The starting design is a 124-residue nanobody (VHH) modelled against an aminoglycoside 6-adenylyltransferase sequence from the Terrabacteria group. All structures and binding effects described here are inferred by computation, and none has been measured.

Target sequence: MRSEQEMLELIVHTAKDNDHIRAAMINGSRVNPNAQRDIFQDFDIIYFVTDIDSFTNDHTWIERFGEIMILQMPEAMGDPPATNDGHFAYLMQFMDGNRIDLTLFSLAKLSEF

Starting design: QVQLVESGGGLVQAGGSLRLSCAASGRTGGSVLMGWFRQAPGKEREFVAAILGELDTLYYADSVKGRFTISRDNAKNTVYLQMNSLKPEDTAVYYCAALNSHRGEGGKRFTRYWGQGTQVTVSS

The predicted pose of the binder on its target:
Amino acid sequence: MRSEQEMLELIVHTAKDNDHIRAAMINGSRVNPNAQRDIFQDFDIIYFVTDIDSFTNDHTWIERFGEIMILQMPEAMGDPPATNDGHFAYLMQFMDGNRIDLTLFSLAKLSEF
Amino acid sequence: QVQLVESGGGLVQAGGSLRLSCAASGRTGGSVLMGWFRQAPGKEREFVAAILGELDTLYYADSVKGRFTISRDNAKNTVYLQMNSLKPEDTAVYYCAALNSHRGEGGKRFTRYWGQGTQVTVSS
């Protein structure tokens, strides 16, 4: 099982490696004194991106985060898919027990949100 | 719910400076973005500048980069926009905005909040 530090370094390094990712937010549980970190290796991440399509046109880029056991993409699973809401989520459960809930948020569509 | 109140707008000559303030109140925890937008008469609202995340990552529209500086005072829940080297094309109503994230609550994933706006007029 990858450590919290290993996961955070991967998340930050991924953001720094891609010019389409302009900022990253590691949400919520980092600042909550009552968070149960030792039971839930659960990372809630937002990448603020220039455009969502450069990521969602080929989902294989998420494989860099690890070996995925379960993947959910709520915006892609609807009928019709919710592809123009200015955000897109990858909810990733990894084989090692870590979880990343990653949301892409489009800076180009801020005013439409 | 979050309430945003802008102040600091006014009339200024080209080349001058103004500092806008946006005071936030209410449920301000959970804001993942705070920033400024503007709307000139007859134009769509456009992005100006934002502070993103806990690391205060700063993002600017190309038209204001190098002239405007966004900053935050967390003790006062206030975001500032320092506007230098103002041009007539900067004339607009400036709106403060906040984006809140609601992971795990059901319903909407994000909620946006807007202030009422403050007028900035740059004369030539």

Residues are numbered sequentially along each chain, without an antibody numbering scheme. The binder covers a largely hydrophobic face of the target's strands. Its Val32 (CDR1), Leu52 and Glu54 (CDR2), and Leu99 and Phe110 (CDR3) lie over a surface that includes target Ala23, Met25, Ile46, Phe48 and Phe105. Binder Leu33, Phe37 and Phe47 meet the target's helical Leu110, while binder Arg103 and Arg109 pair with target aspartates. Each trial makes one swap in the current lead, initially this design.

## Trial 1: p.Gly53Leu

The predicted outcome of p.Gly53Leu is a loss of binding to the target. Gly53, in CDR2, only grazes target Met25, and the leucine variant cannot be placed with confidence. The loop may need glycine's small size or backbone freedom, although the contacts do not settle this.

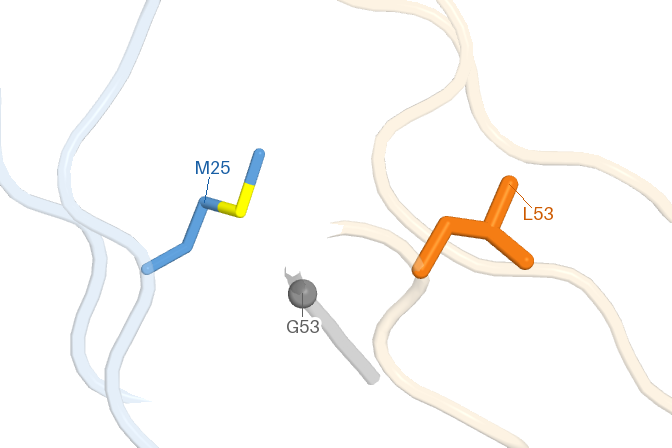
The p.Gly53Leu variant is overlaid on the earlier pose near target Met25, with the old side chain in gray, the new one in orange and target residues in blue. These views use one predicted model apiece and draw its polar contacts as dashes; the discussion ignores those that don't recur across predictions.

## Trial 2: p.Val32Gln

Under p.Val32Gln, the interface is expected to weaken. Val32 of CDR1 nestles against target Met25, Ile46 and Phe48, whereas the glutamine variant has no reliable pose. A longer, polar side chain probably suits this oily patch poorly, since its amide would shed water with few hydrogen-bond partners to compensate.

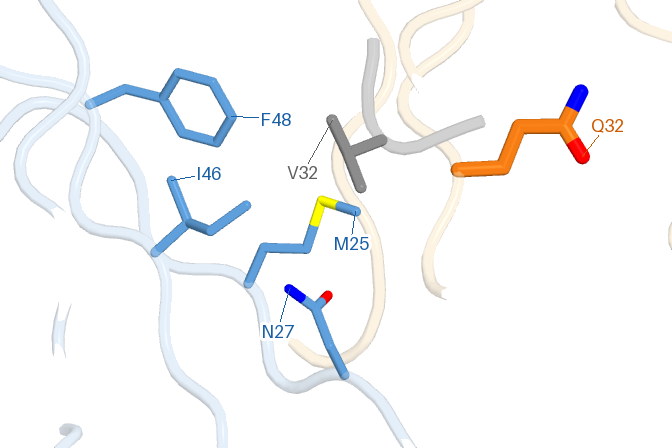
The p.Val32Gln swap is shown with target Met25, Asn27, Ile46 and Phe48.

## Trial 3: p.Leu52Trp

Once p.Leu52Trp is introduced, the nanobody is predicted to bind more weakly. Leu52 of CDR2 rests on target Ala23 and Phe48, and with tryptophan the binding mode becomes uncertain. Both residues are hydrophobic, so the likelier difficulty is fitting a broad, rigid indole into the space leucine occupies.

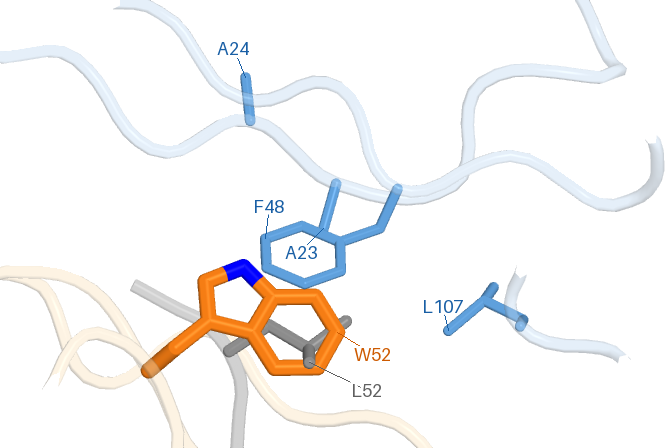
The p.Leu52Trp swap is shown with target Ala23, Ala24, Phe48 and Leu107.

## Trial 4: p.Leu33Pro

With p.Leu33Pro, computed binding deteriorates relative to the current lead. Leu33 of CDR1 touches target Leu110, but no dependable arrangement emerges for the variant. Proline has less reach, restricts the backbone and lacks an amide hydrogen, any of which could unsettle this end of CDR1.

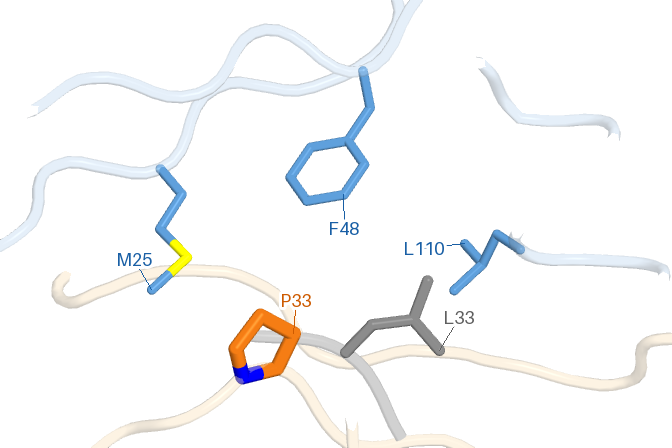
The p.Leu33Pro swap is shown with target Met25, Phe48 and Leu110.

## Trial 5: p.Phe110Ile

Within the binder, p.Phe110Ile decreases the predicted affinity for the target. The Phe110 ring in CDR3 spans target Ile46, His87, Thr103 and Phe105, and the isoleucine variant finds no convincing pose. A smaller, branched side chain presumably cannot cover the same surface, despite being hydrophobic.

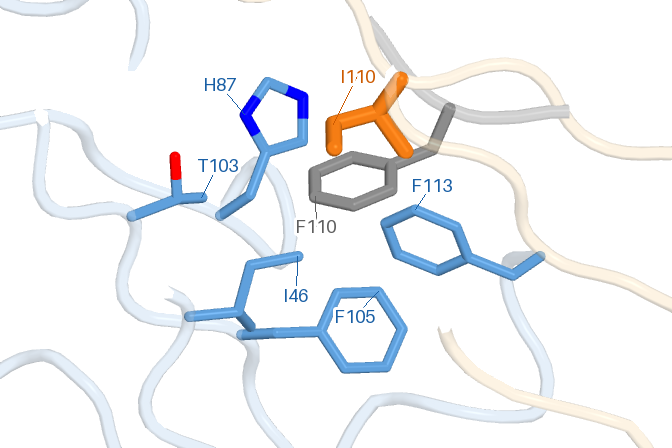
The p.Phe110Ile swap is shown with target Ile46, His87, Thr103, Phe105 and Phe113.

## Trial 6: p.Leu99Arg

The computed result of p.Leu99Arg is a loss of binding. Binder Leu99, in CDR3, lies against target Phe105, while the arginine variant's position on the target is unresolved. Arginine can stack on aromatic rings, but burying its charge at this nonpolar site plausibly costs more than it returns.

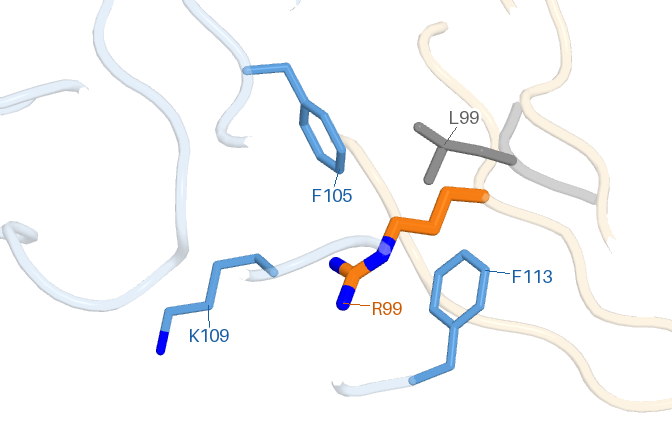
The p.Leu99Arg swap is shown with target Phe105, Lys109 and Phe113.

## Trial 7: p.Leu33Trp

Under p.Leu33Trp, the modelled interface is neither appreciably stronger nor weaker. Tryptophan retains leucine's contact with target Leu110 and adds Phe105 and Phe113, but the pose shifts. Among other changes, binder Lys108 gains a salt bridge to target Asp44, and binder Val32 leaves target Met25. Gains and losses appear to cancel, and the starting design remains the current lead.

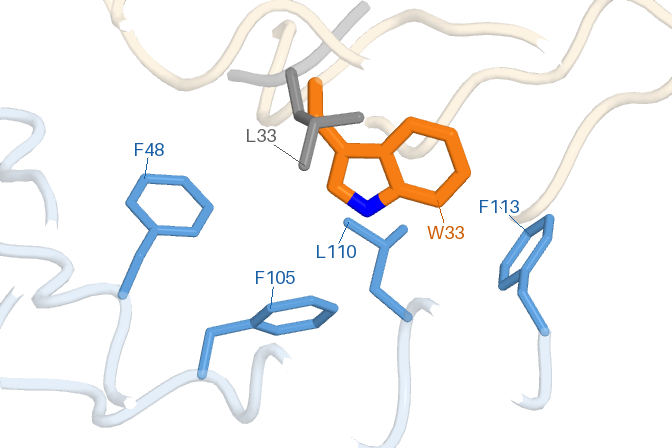
The p.Leu33Trp swap is shown with target Phe48, Phe105, Leu110 and Phe113.

## Trial 8: p.Tyr59Gly

Once p.Tyr59Gly is introduced, the design becomes a weaker binder in the prediction. Tyr59 of CDR2 leans on target Arg22 and Leu107, and without it the complex cannot be modelled confidently. Glycine removes the entire contact surface of the ring and may also loosen the binder's backbone.

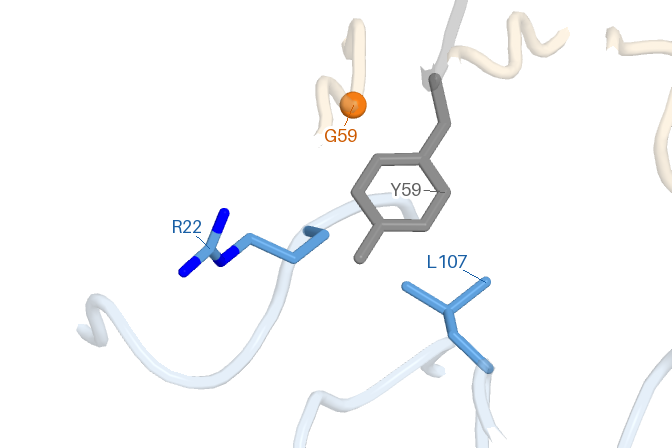
The p.Tyr59Gly swap is shown with target Arg22 and Leu107.

## Trial 9: p.Arg112Trp

With p.Arg112Trp, predicted binding improves greatly over the current lead. Arg112 of CDR3 contacts target Phe113 and forms no salt bridge with the target. Tryptophan keeps that contact and also reaches target Leu110, and its uncharged aromatic surface probably suits this hydrophobic pair better. Nearby, binder Phe37 trades target Leu110 and Ser111 for Phe113, and binder Tyr59 gains target Leu110. The swap is carried forward.

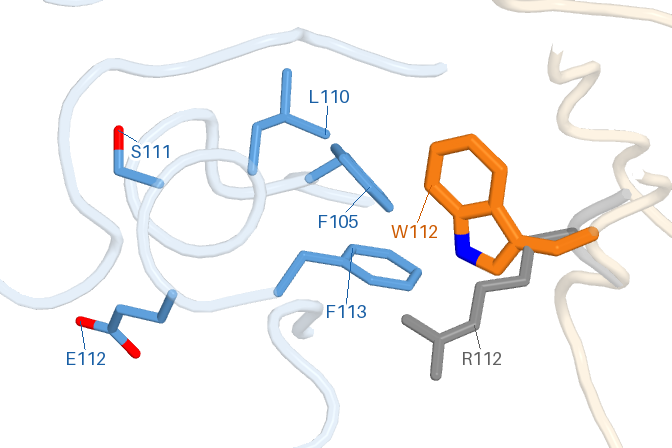
The p.Arg112Trp swap is shown with target Phe105, Leu110, Ser111, Glu112 and Phe113.

## Trial 10: p.Glu54Asn

Within the binder, p.Glu54Asn increases the expected affinity. Glu54 of CDR2 simply lies against target Met25. Asparagine preserves this, touches Ile26, hydrogen-bonds to the Ile26 backbone and allows a backbone-to-backbone hydrogen bond with target Ala24. The short, neutral amide seems to let CDR2 settle along the target strand, where binder Leu55 now also meets Ile26.

Elsewhere, binder Phe37 regains target Leu110 and binder Arg45 reaches target Phe113, while binder Leu33 leaves Leu110 and binder Arg109 loses its salt bridge to target Asp44. The current lead now carries both Trp112 and Asn54.

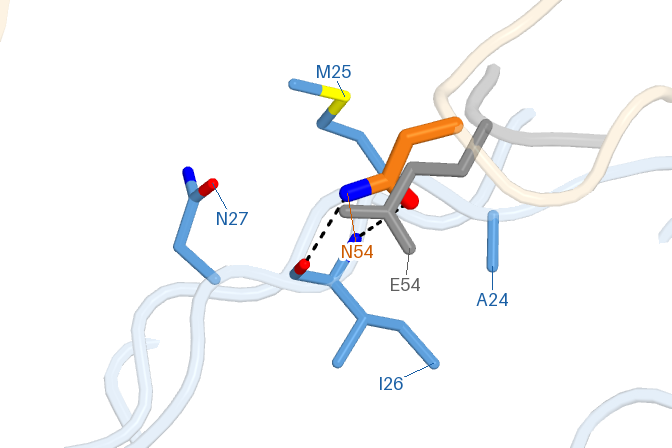
The p.Glu54Asn swap is shown with target Ala24, Met25, Ile26 and Asn27.

## Trial 11: p.Phe110Ser

The predicted outcome of p.Phe110Ser is a large loss of binding. Serine hydrogen-bonds to target His87 but gives up the ring's packing against Ile46, His87, Thr103 and Phe105. The binder's Phe37, Arg45 and Leu55 also lose contacts. A small polar group evidently cannot replace the broad nonpolar surface of this CDR3 residue.

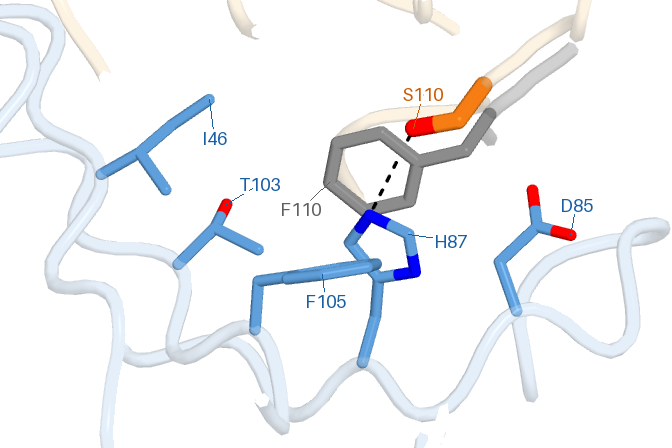
The p.Phe110Ser swap is shown with target Ile46, Asp85, His87, Thr103 and Phe105.

## Trial 12: p.Asn54Asp

Under p.Asn54Asp, the interface is predicted to become weaker. Aspartate retains the hydrogen bonds to target Ala24 and Ile26 and the contact with Met25. However, neither it nor binder Leu55 packs against Ile26, and binder Arg109 loses its packing with target Thr103. Since the two side chains are similar in shape, the negative charge may be what disfavors a close fit to the strand.

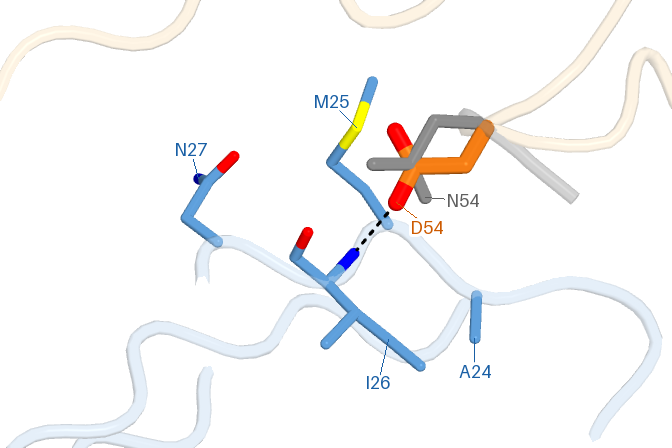
The p.Asn54Asp swap is shown with target Ala24, Met25, Ile26 and Asn27.

## Trial 13: p.Asn54Ala

Once p.Asn54Ala is introduced, the nanobody is expected to bind less tightly. Alanine merely brushes target Ala24 and Met25, both of Asn54's hydrogen bonds disappear, and binder Leu55 again leaves target Ile26. Being small and neutral therefore seems insufficient, and the amide probably helps hold the loop in place.

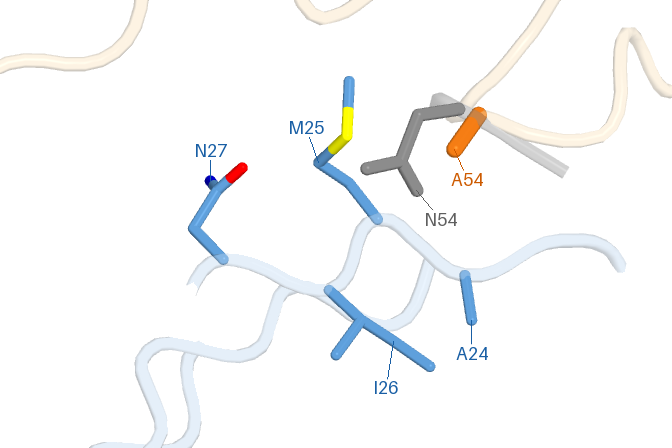
The p.Asn54Ala swap is shown with target Ala24, Met25, Ile26 and Asn27.

## Trial 14: p.Arg103Pro

With p.Arg103Pro, computed binding holds roughly steady against the current lead. Binder Arg103, in CDR3, forms salt bridges with target Asp44 and Asp101, whereas proline makes only a glancing contact with Asp44. The contacts do not explain this tolerance, though ion pairs often contribute little once the cost of displacing water is paid. The swap is not retained.

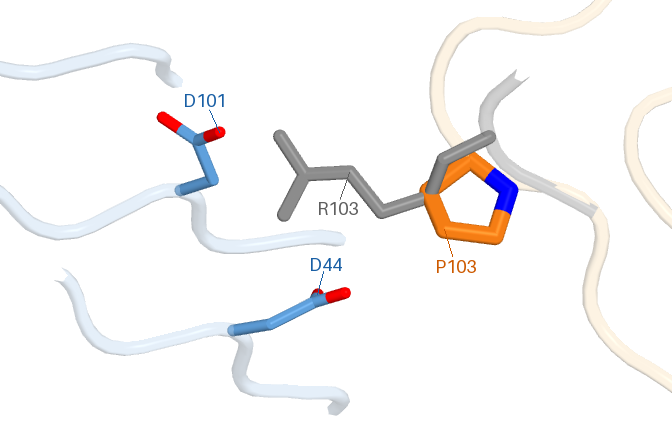
The p.Arg103Pro swap is shown with target Asp44 and Asp101.

## Trial 15: p.Asn54Phe

Within the binder, p.Asn54Phe sharply decreases the predicted affinity. Phenylalanine keeps the backbone hydrogen bond with target Ala24 and the Met25 contact, but loses both the packing and the hydrogen bond at Ile26, from which binder Leu55 also withdraws. The ring offers no polar partner for the target backbone and is probably too bulky for a close approach.

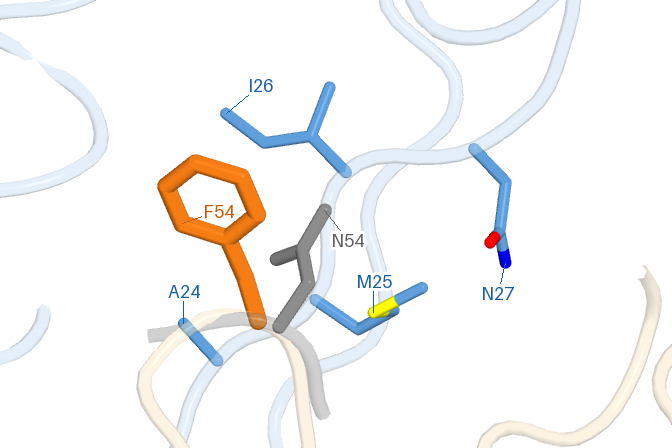
The p.Asn54Phe swap is shown with target Ala24, Met25, Ile26 and Asn27.

## Trial 16: p.Phe110Ile

The modelled outcome of p.Phe110Ile, now made in the lead carrying Asn54 and Trp112, is a large loss of binding. Isoleucine touches target His87 but no longer reaches Ile46, Thr103 or Phe105, and neighboring binder Arg109 loses its hold on His87 and Thr103. New salt bridges from binder Arg103 to target Asp42 and from binder Lys108 to target Asp44 do not compensate. As with serine, the missing ring surface is the likely cause.

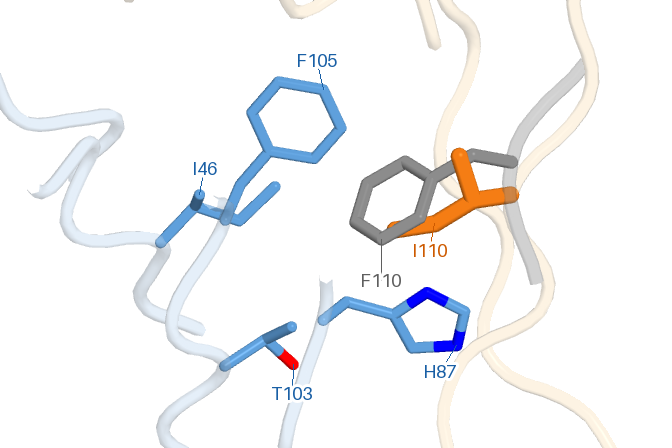
The p.Phe110Ile swap is shown with target Ile46, His87, Thr103 and Phe105.

## Final design and preferences of the target

The best design overall combines p.Arg112Trp and p.Glu54Asn. It is predicted to bind far better than the starting design, and its interface is modelled with confidence.

Final design: QVQLVESGGGLVQAGGSLRLSCAASGRTGGSVLMGWFRQAPGKEREFVAAILGNLDTLYYADSVKGRFTISRDNAKNTVYLQMNSLKPEDTAVYYCAALNSHRGEGGKRFTWYWGQGTQVTVSS

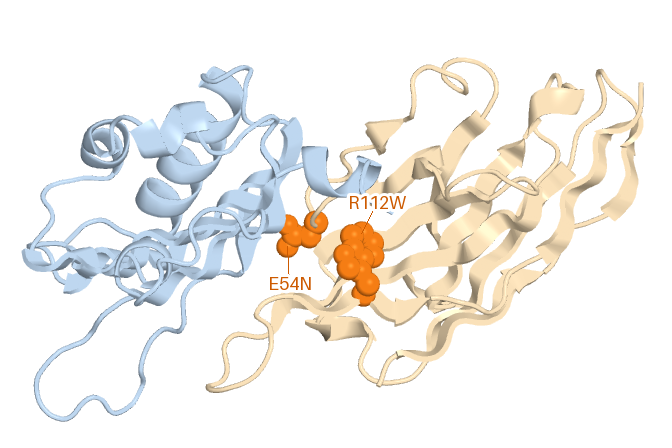
The whole final complex is shown with the target in pale blue, the binder in pale orange and the side chains that differ from the start as orange spheres.

The predictions favor a binder that covers the target's hydrophobic face with well-fitted nonpolar side chains. In CDR3, they favor Phe110 across target Ile46, His87, Thr103 and Phe105, Trp112 against target Leu110 and Phe113, and Leu99 on target Phe105. Binder Val32 and Leu52 supply moderately sized aliphatic groups around target Phe48, Tyr59 covers target Leu107, and position 53 does better as glycine than as leucine. At binder position 54, the preference is for a short, neutral amide that bonds to the target backbone while keeping CDR2 close to Ile26, a packing that glutamate, aspartate, alanine and phenylalanine all lack.

The predictions disfavor polar or charged replacements on the hydrophobic face, smaller residues in place of binder Phe110 or Tyr59, extra bulk at binder positions 52 to 54, and proline at 33. Tryptophan at 33 and proline at 103 are tolerated without benefit. On this target, matching shape and satisfying the strand's backbone appear to matter more than adding contacts or salt bridges for their own sake.